# Mutations in a minibinder against an ascorbate-specific PTS EIIA component

The binder covered a largely nonpolar helical surface, bordered by loops and charged residues, on the ascorbate-specific phosphotransferase system (PTS) EIIA component from Pasteurellaceae. All structures and mutational effects were computed, not measured.

Target sequence: MLEQFLPKKHLQRIEKVTSWQEAVKLCATPLLSEKIIEPRYLDNIFRLYEELGAYFVIAPQIAMPHARPEDGAIETGLSLLVVSSGVNFGSDENDPVHLIVMLAAKDSTAHLSVLSELAELLGDDDKVKQIINAKTIDEIFSLIQ

Starting binder, 73 residues: QEIEKRISEISDEIEKYIEEAIKKADEDPEKVISSLDRLAAFARILGHIFDDVNFEKLADKAEEARDYLKENQ

The two are predicted to dock like this:
């Protein structure tokens, strides 16, 4: 299941952030600390936002920040942040965002199963809503198992 | 080649999730619309990351099903 790529140390929950940029930086922190991404991967996410707008706000309440693998992904990994009060990313249709899942993908066959598992989660509307409404990290972790 | 095969297997699995969501449309079309939104957007991301037309086709499939449900509620 997803817990291989979303261990508890990659899960965060906070009530409020001052900006969407703060939320993205917080979400990136576990991936940076474990060298799953280079700092330039985060820089490239911000650059793509400047060029394309809120391209990674993918559905109501949900953002999936990402860049291309060659732009600083060292390994395949995920990081998840819930902002319980929400934060606006500048998406007319999908704001406010409550669930941020940062995706780093590397073209390694050993880790590509995470993509199918993430799709399964995203297709489960009840589980997505339960994650957004979770009160603790343990609750979020039990939902991604 | 191994990567292409693995990506194809993932594409097939995601297609299954799309089809499973569509089967539930009579019970709860709003949940299915939401699920198809997320699956379509994710498939678009994968198409761009891997430069893979099959993911783009899956995104089209999910969007078409979502749009059909929106029009027929």
């Amino acid at each position: 299941m997803l817990e291989q790529f979303l261990p508890k140390k990659h899960l965060q929950r906070i009530e409020k952030v001052t900006s969407w940029q703060e939320a993205v930086k917080l979400c990136a922190t576990p991936l940076l600390s474990e060298k799953i991404i280079e700092p330039r991967y985060l820089d490239n996410i911000f650059r793509l936002y400047e060029e394309l707008g809120a391209y990674f706000v993918i559905a109501p309440q949900i953002a999936m920040p990402h860049a291309r693998p060659e732009d600083g992904a060292i390994e395949t990994g995920l990081s998840l942040l819930v902002v319980s009060s929400g934060v606006n990313f500048g998406s007319d249709e999908n704001d406010p965002v409550h669930l941020i899942v940062m995706l780093a993908a590397k073209d390694s066959t050993a880790h590509l199963s995470v993509l199918s598992e993430l799709a399964e989660l995203l297709g489960d509307d009840d589980k997505v809503k339960q994650i957004i409404n979770a009160k603790t990290i343990d609750e979020i972790f039990s939902l991604i198992q | 080649q191994e990567i292409e095969k693995r990506i194809s297997e993932i594409s097939d699995e995601i297609e299954k999730y799309i089809e499973e969501a569509i089967k539930k449309a009579d019970e709860d079309p709003e949940k299915v619309i939401s699920s198809l939104d997320r699956l379509a957007a994710f498939a678009r991301i994968l198409g761009h990351i891997f430069d893979d037309v099959n993911f783009e086709k899956l995104a089209d499939k999910a969007e078409e099903a979502r749009d059909y449900l929106k029009e027929n509620q």

The binder's first helix lay along target Leu112, Ser116 and Ala119, while its second spanned the surface from target Asp125 to Arg68. Each variant was built on and compared with the parent, the best design up to that point. All mutations were in the binder, and target residues are labelled as such.

## 1. Glu2Asn, Arg38Ile, Phe50Tyr

The predicted verdict was greatly impaired binding. No reliable complex emerged. Arg38, in the second helix, had formed a salt bridge with target Asp125 and a hydrogen bond to the target Leu122 backbone, neither possible for an isoleucine side chain. Phe50 had rested on target Leu112 and Leu115, whereas Glu2 only grazed the target.

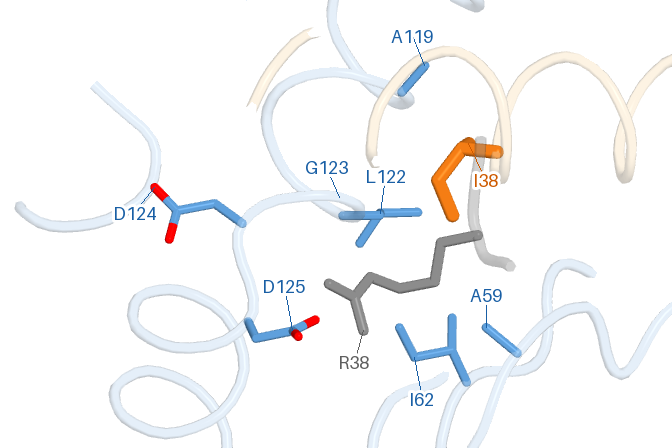
Arg38Ile near target Leu122 and Asp125, with the old side chain gray, the new one orange and target residues blue. These views use one predicted model apiece and draw its polar contacts as dashes; the description keeps to bonds found in a majority of the models.

## 2. Ile14Phe, Leu46Val

The prediction for this pair was much weaker binding. The binder could not be placed with confidence. Ile14 in the first helix had met target Ala119, and Leu46 in the second had met target Leu115. Enlarging one side chain and shortening the other may have spoiled the nonpolar fit.

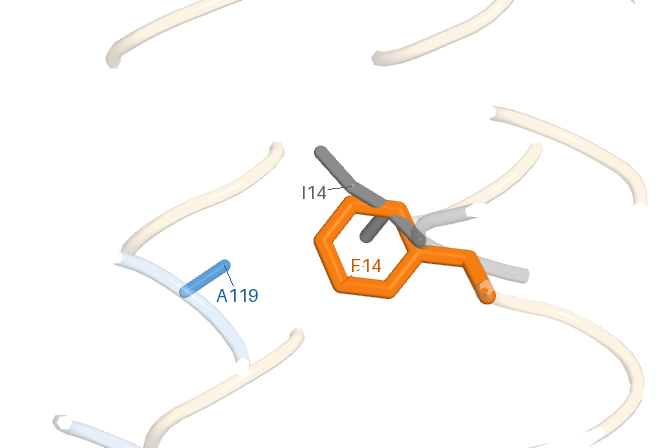
Ile14Phe beside target Ala119.

## 3. Lys31Arg, Arg38Asp

Modelling suggested that these mutations greatly loosened binding. The variant's position remained uncertain. Lys31 and Arg38 had paired with target Asp126 and Asp125, respectively. Arginine preserved the charge at 31, but aspartate reversed it at 38, probably causing repulsion.

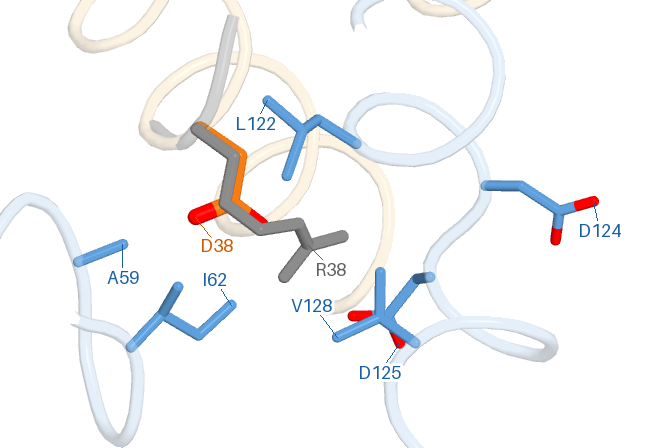
Arg38Asp laid onto the parent's pose, near target Leu122, Asp124 and Asp125.

## 4. Tyr17Lys, Lys31Tyr

This variant was predicted to bind worse. Lys17 kept tyrosine's contacts with target Ala119 and Glu120 and added a salt bridge to the latter. Tyr31 hydrogen-bonded to target Asp124 but gave up the bridge to target Asp126, perhaps a poor exchange beside such an acidic patch.

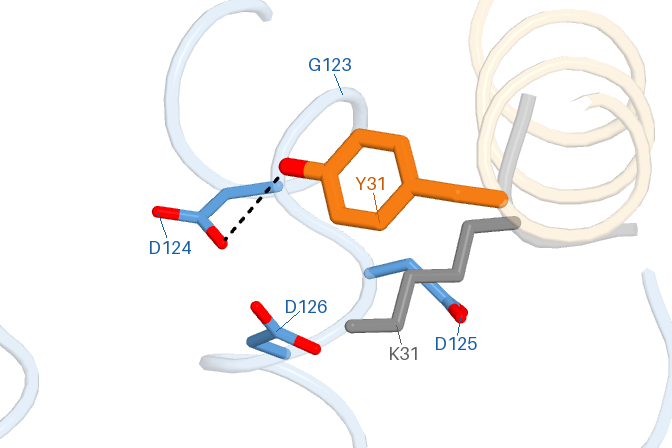
Lys31Tyr beside target Asp124, Asp125 and Asp126.

## 5. Glu13Lys, Ile14Val, Phe42Leu

The computed verdict was severely impaired binding. At the center of the interface, Leu42 no longer reached target Met64 or Leu115. Val14 scarcely met target Ala119, and Lys13 lacked glutamate's hydrogen bond to target Ser116. The smaller nonpolar side chains probably underfilled the interface.

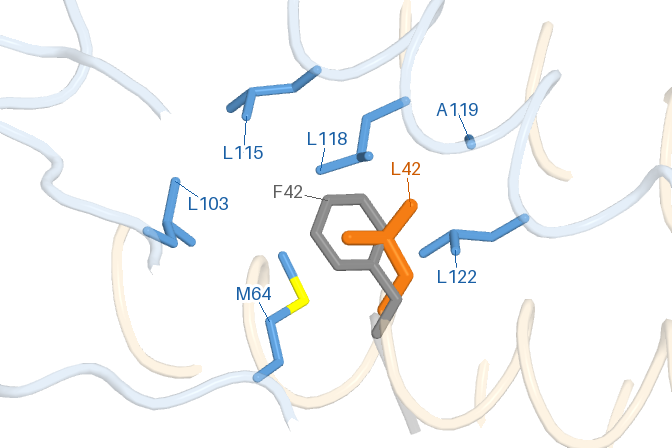
Phe42Leu among target Met64, Leu115, Leu118 and Leu122.

## 6. Tyr17Lys, Ile45Val, His48Phe

Predicted binding was essentially unaltered. Lys17 again paired with target Glu120, while Val45 kept target His66 but lost target Met64. Phe48 retained the backbone hydrogen bond to target Arg68 and added packing against target Leu48, His66 and Ala67. Gains and losses may have cancelled.

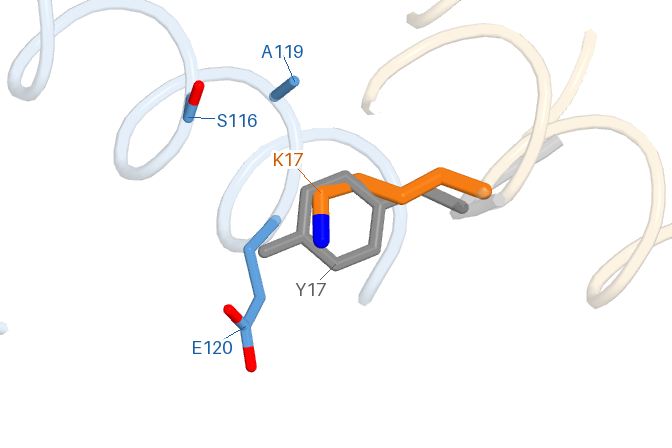
Tyr17Lys near target Ala119 and Glu120.

## 7. Lys31Asn, Leu39His

Modelling indicated a large loss of binding. It yielded no dependable arrangement. Neutral asparagine could not replace the salt bridge to target Asp126, and polar histidine may have fitted poorly where Leu39 had lain against target Ala119 and Gly123.

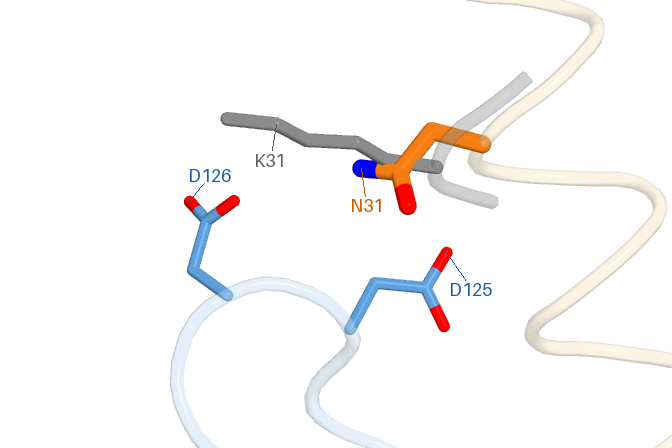
Lys31Asn near target Asp125 and Asp126.

## 8. Tyr17Ser, Ser34His, Phe50Met

This variant was expected to bind far worse. Ser17 lost target Ala119 and only brushed target Glu120, while Met50 left target Leu112 and Leu115 for target Ser108. His34 made fuller contact with target Asp125 than serine had, apparently too little to offset the loss of both aromatic rings.

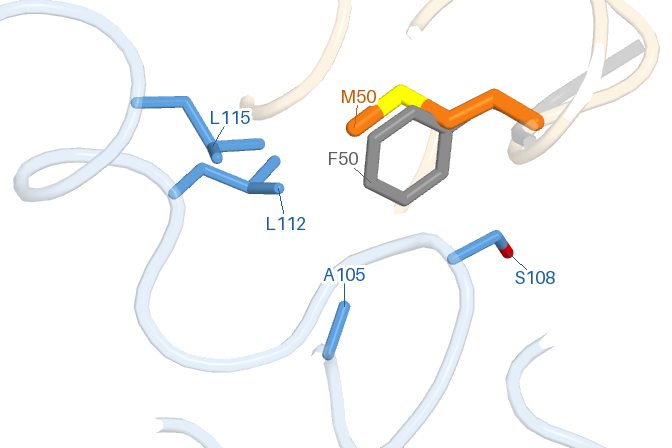
Phe50Met near target Ser108, Leu112 and Leu115.

## 9. Arg6Val, Ser35Thr, Phe42Tyr

The predicted verdict was sharply impaired binding. Val6 lost arginine's contact with target Leu112, and Thr35 lost serine's hydrogen bond to the target Gly123 backbone. Tyr42 lay outside the central nonpolar patch, grazing target Tyr55. The binder had evidently shifted, but the contacts did not reveal which mutation moved it.

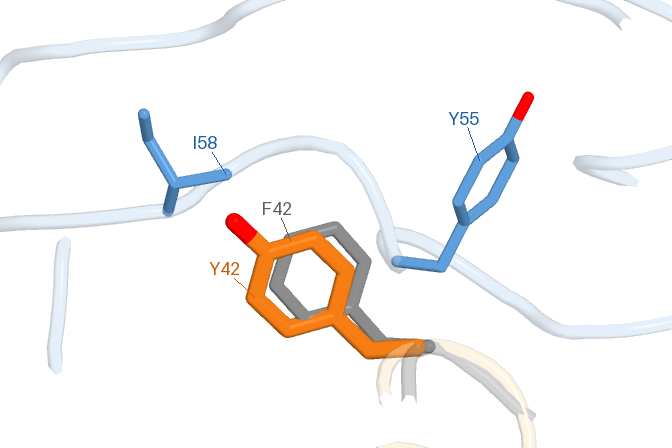
Phe42Tyr near target Tyr55 and Ile58, with the old binder laid onto the new pose.

## 10. Ile3Arg, Phe42Tyr, His48Phe

The prediction was improved binding, and this variant became the parent. Arg3 replaced packing on target Asp107 and Thr109 with a salt bridge to Asp107. Tyr42 kept phenylalanine's contacts and hydrogen-bonded to the target Leu115 backbone, while Phe48 packed against target His66 and Arg68. No mutation could be credited alone, but the result suggested that tyrosine by itself did not explain variant 9.

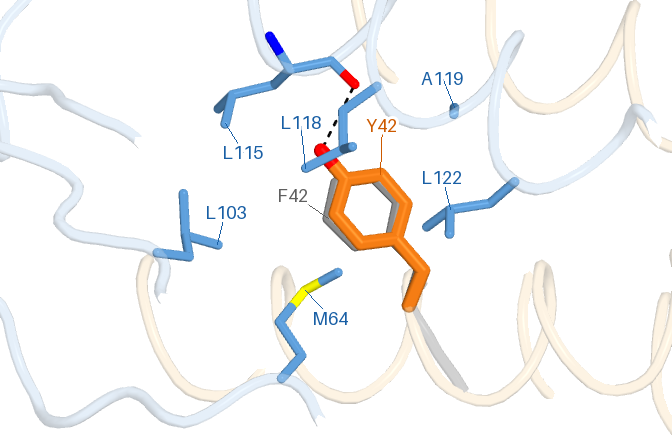
Phe42Tyr among target Met64, Leu115, Leu118, Ala119 and Leu122.

## 11. Lys31Asp, Ile49Arg

Modelling suggested that this pair loosened binding substantially. Asp31 reached target Lys129 but placed negative charge beside target Asp125 and Asp126. Arg49, late in the second helix, hydrogen-bonded to the target Ala105 backbone but lost isoleucine's packing on target His66, Leu103 and Ala105. Repulsion and poorer packing may both have contributed.

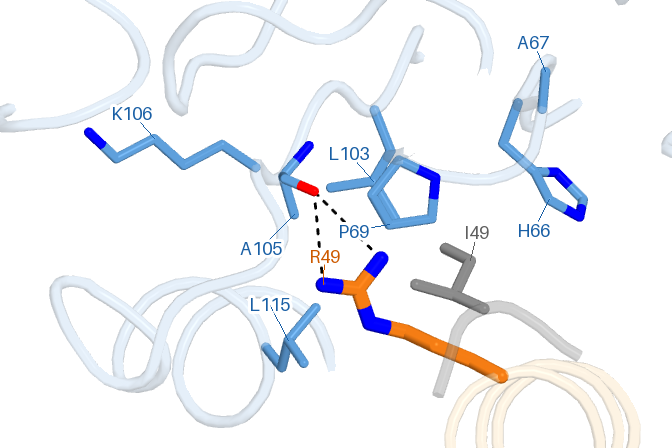
Ile49Arg near target His66, Pro69, Leu103 and Ala105.

## 12. Lys31Ile, Arg38Lys, Tyr42Trp

This variant was predicted to bind much worse. Ile31 made no lasting contact. Lys38 kept the bridge to target Asp125 but lost the backbone hydrogen bond to target Leu122, suggesting that charge was only part of arginine's role. The bulkier Trp42 lost both target Leu122 and the hydrogen bond to target Leu115.

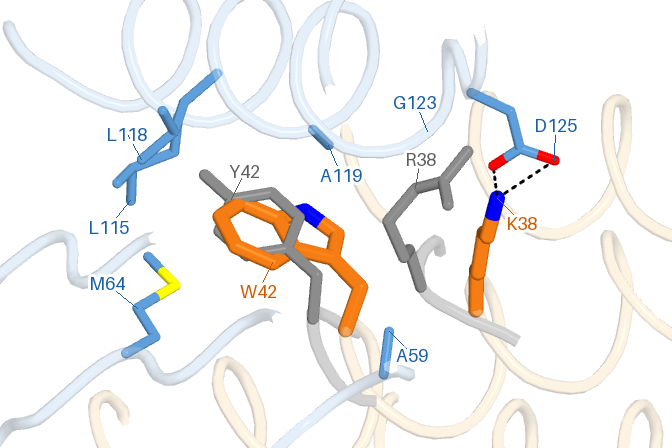
Tyr42Trp and Arg38Lys near target Met64, Leu115, Leu118 and Asp125.

## 13. Ile7Leu, Glu13Asp

The computed verdict was improved binding, making this the new parent. Both were conservative mutations in the first helix. Leu7 brushed target Leu112, where isoleucine had made no consistent contact. The shorter Asp13 hydrogen-bonded to target Ser116, which Glu13 had done in the starting design but not in variant 10. That bond was a plausible, though unisolated, source of the gain.

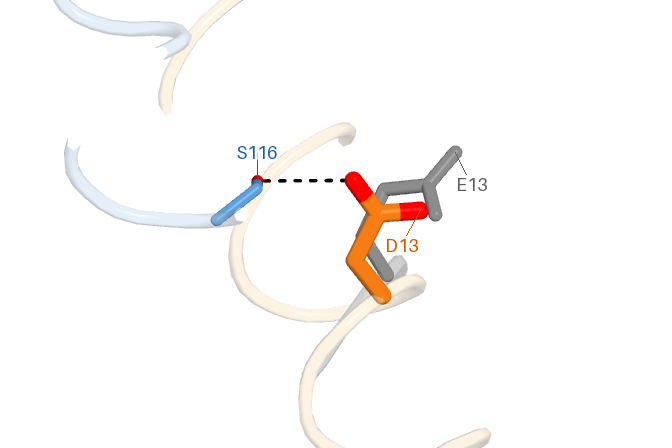
Glu13Asp beside target Ser116.

## 14. Phe48Gln, Phe50Glu

The prediction was impaired binding. Gln48 kept the backbone hydrogen bond to target Arg68 but lost the ring's packing there and on target His66. Glu50 made only marginal contact with target Leu112 and Leu115, a nonpolar surface probably ill suited to a carboxylate.

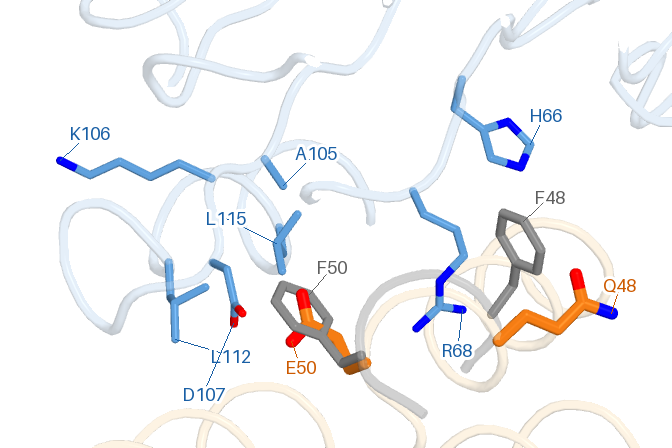
Phe50Glu and Phe48Gln near target His66, Arg68, Leu112 and Leu115.

## 15. Ile10Leu, Ile45Val

Modelling suggested no appreciable change in binding, and the parent was retained. Leu10 stayed on target Leu115 while exchanging target Leu112 for Ser116. Val45 again kept target His66 and lost target Met64. Both sites appeared to tolerate these similar aliphatic side chains.

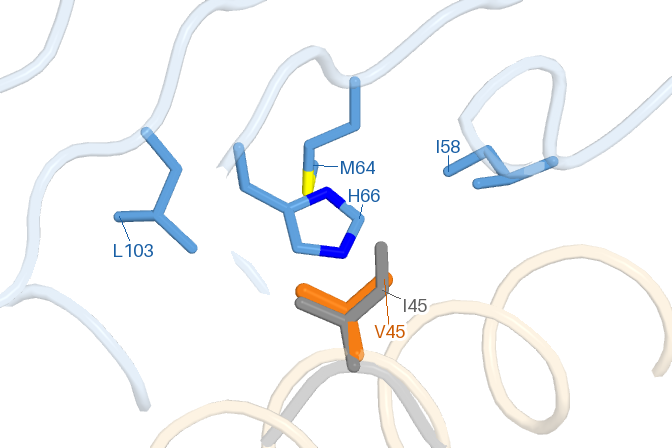
Ile45Val near target Met64 and His66.

## 16. Glu30Ala, Asp51Arg

This variant was expected to bind about as well and did not replace the parent. Position 30 made no persistent contact with either side chain. In the loop after the second helix, Arg51 traded aspartate's salt bridge with target Arg68 for one with target Glu70, which may have offset the like charge nearby.

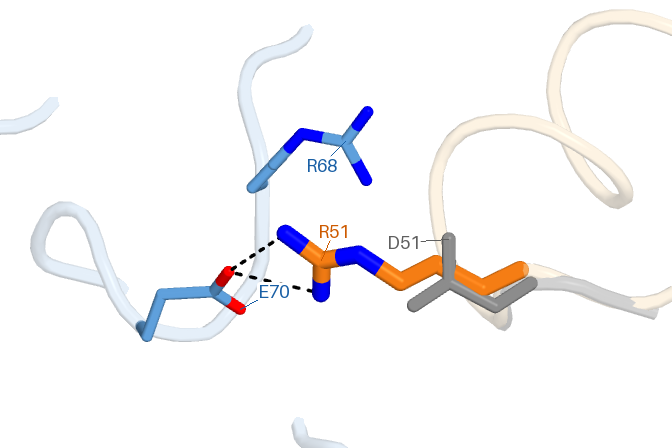
Asp51Arg near target Arg68 and Glu70.

## What the predictions favored

The best design was variant 13, carrying Ile3Arg, Ile7Leu, Glu13Asp, Phe42Tyr and His48Phe. It was predicted to bind better than the starting design, with a confidently modelled interface.

Final sequence: QEREKRLSEISDDIEKYIEEAIKKADEDPEKVISSLDRLAAYARILGFIFDDVNFEKLADKAEEARDYLKENQ

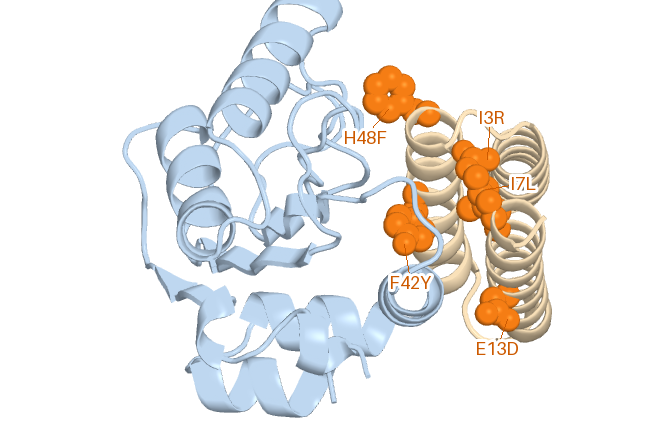
The final complex, with the target pale blue, the binder pale orange and side chains that differ from the start shown as orange spheres.

Because mutations always came in groups, preferences at single positions remained inferences. At the center, the predictions favored tyrosine or phenylalanine at binder position 42, against target Met64, Leu115, Leu118, Ala119 and Leu122. Nonpolar Ile14, Leu39, Leu46, Ile49 and Phe50 supported this core, with Phe48 against the target His66–Arg68 loop.

At the edges, they favored Lys31 and Arg38 facing target Asp126 and Asp125, and every variant that replaced either fared worse. The best design also paired Arg3 with target Asp107, and hydrogen-bonded Asp13 to target Ser116 and Ser35 to the target Gly123 backbone. Binder positions 10, 30, 45 and 51 tolerated the changes tried.

The predictions argued against acidic or neutral residues at 31 and 38, leucine or tryptophan at 42, resizing Ile14, and charged side chains at 49 or 50.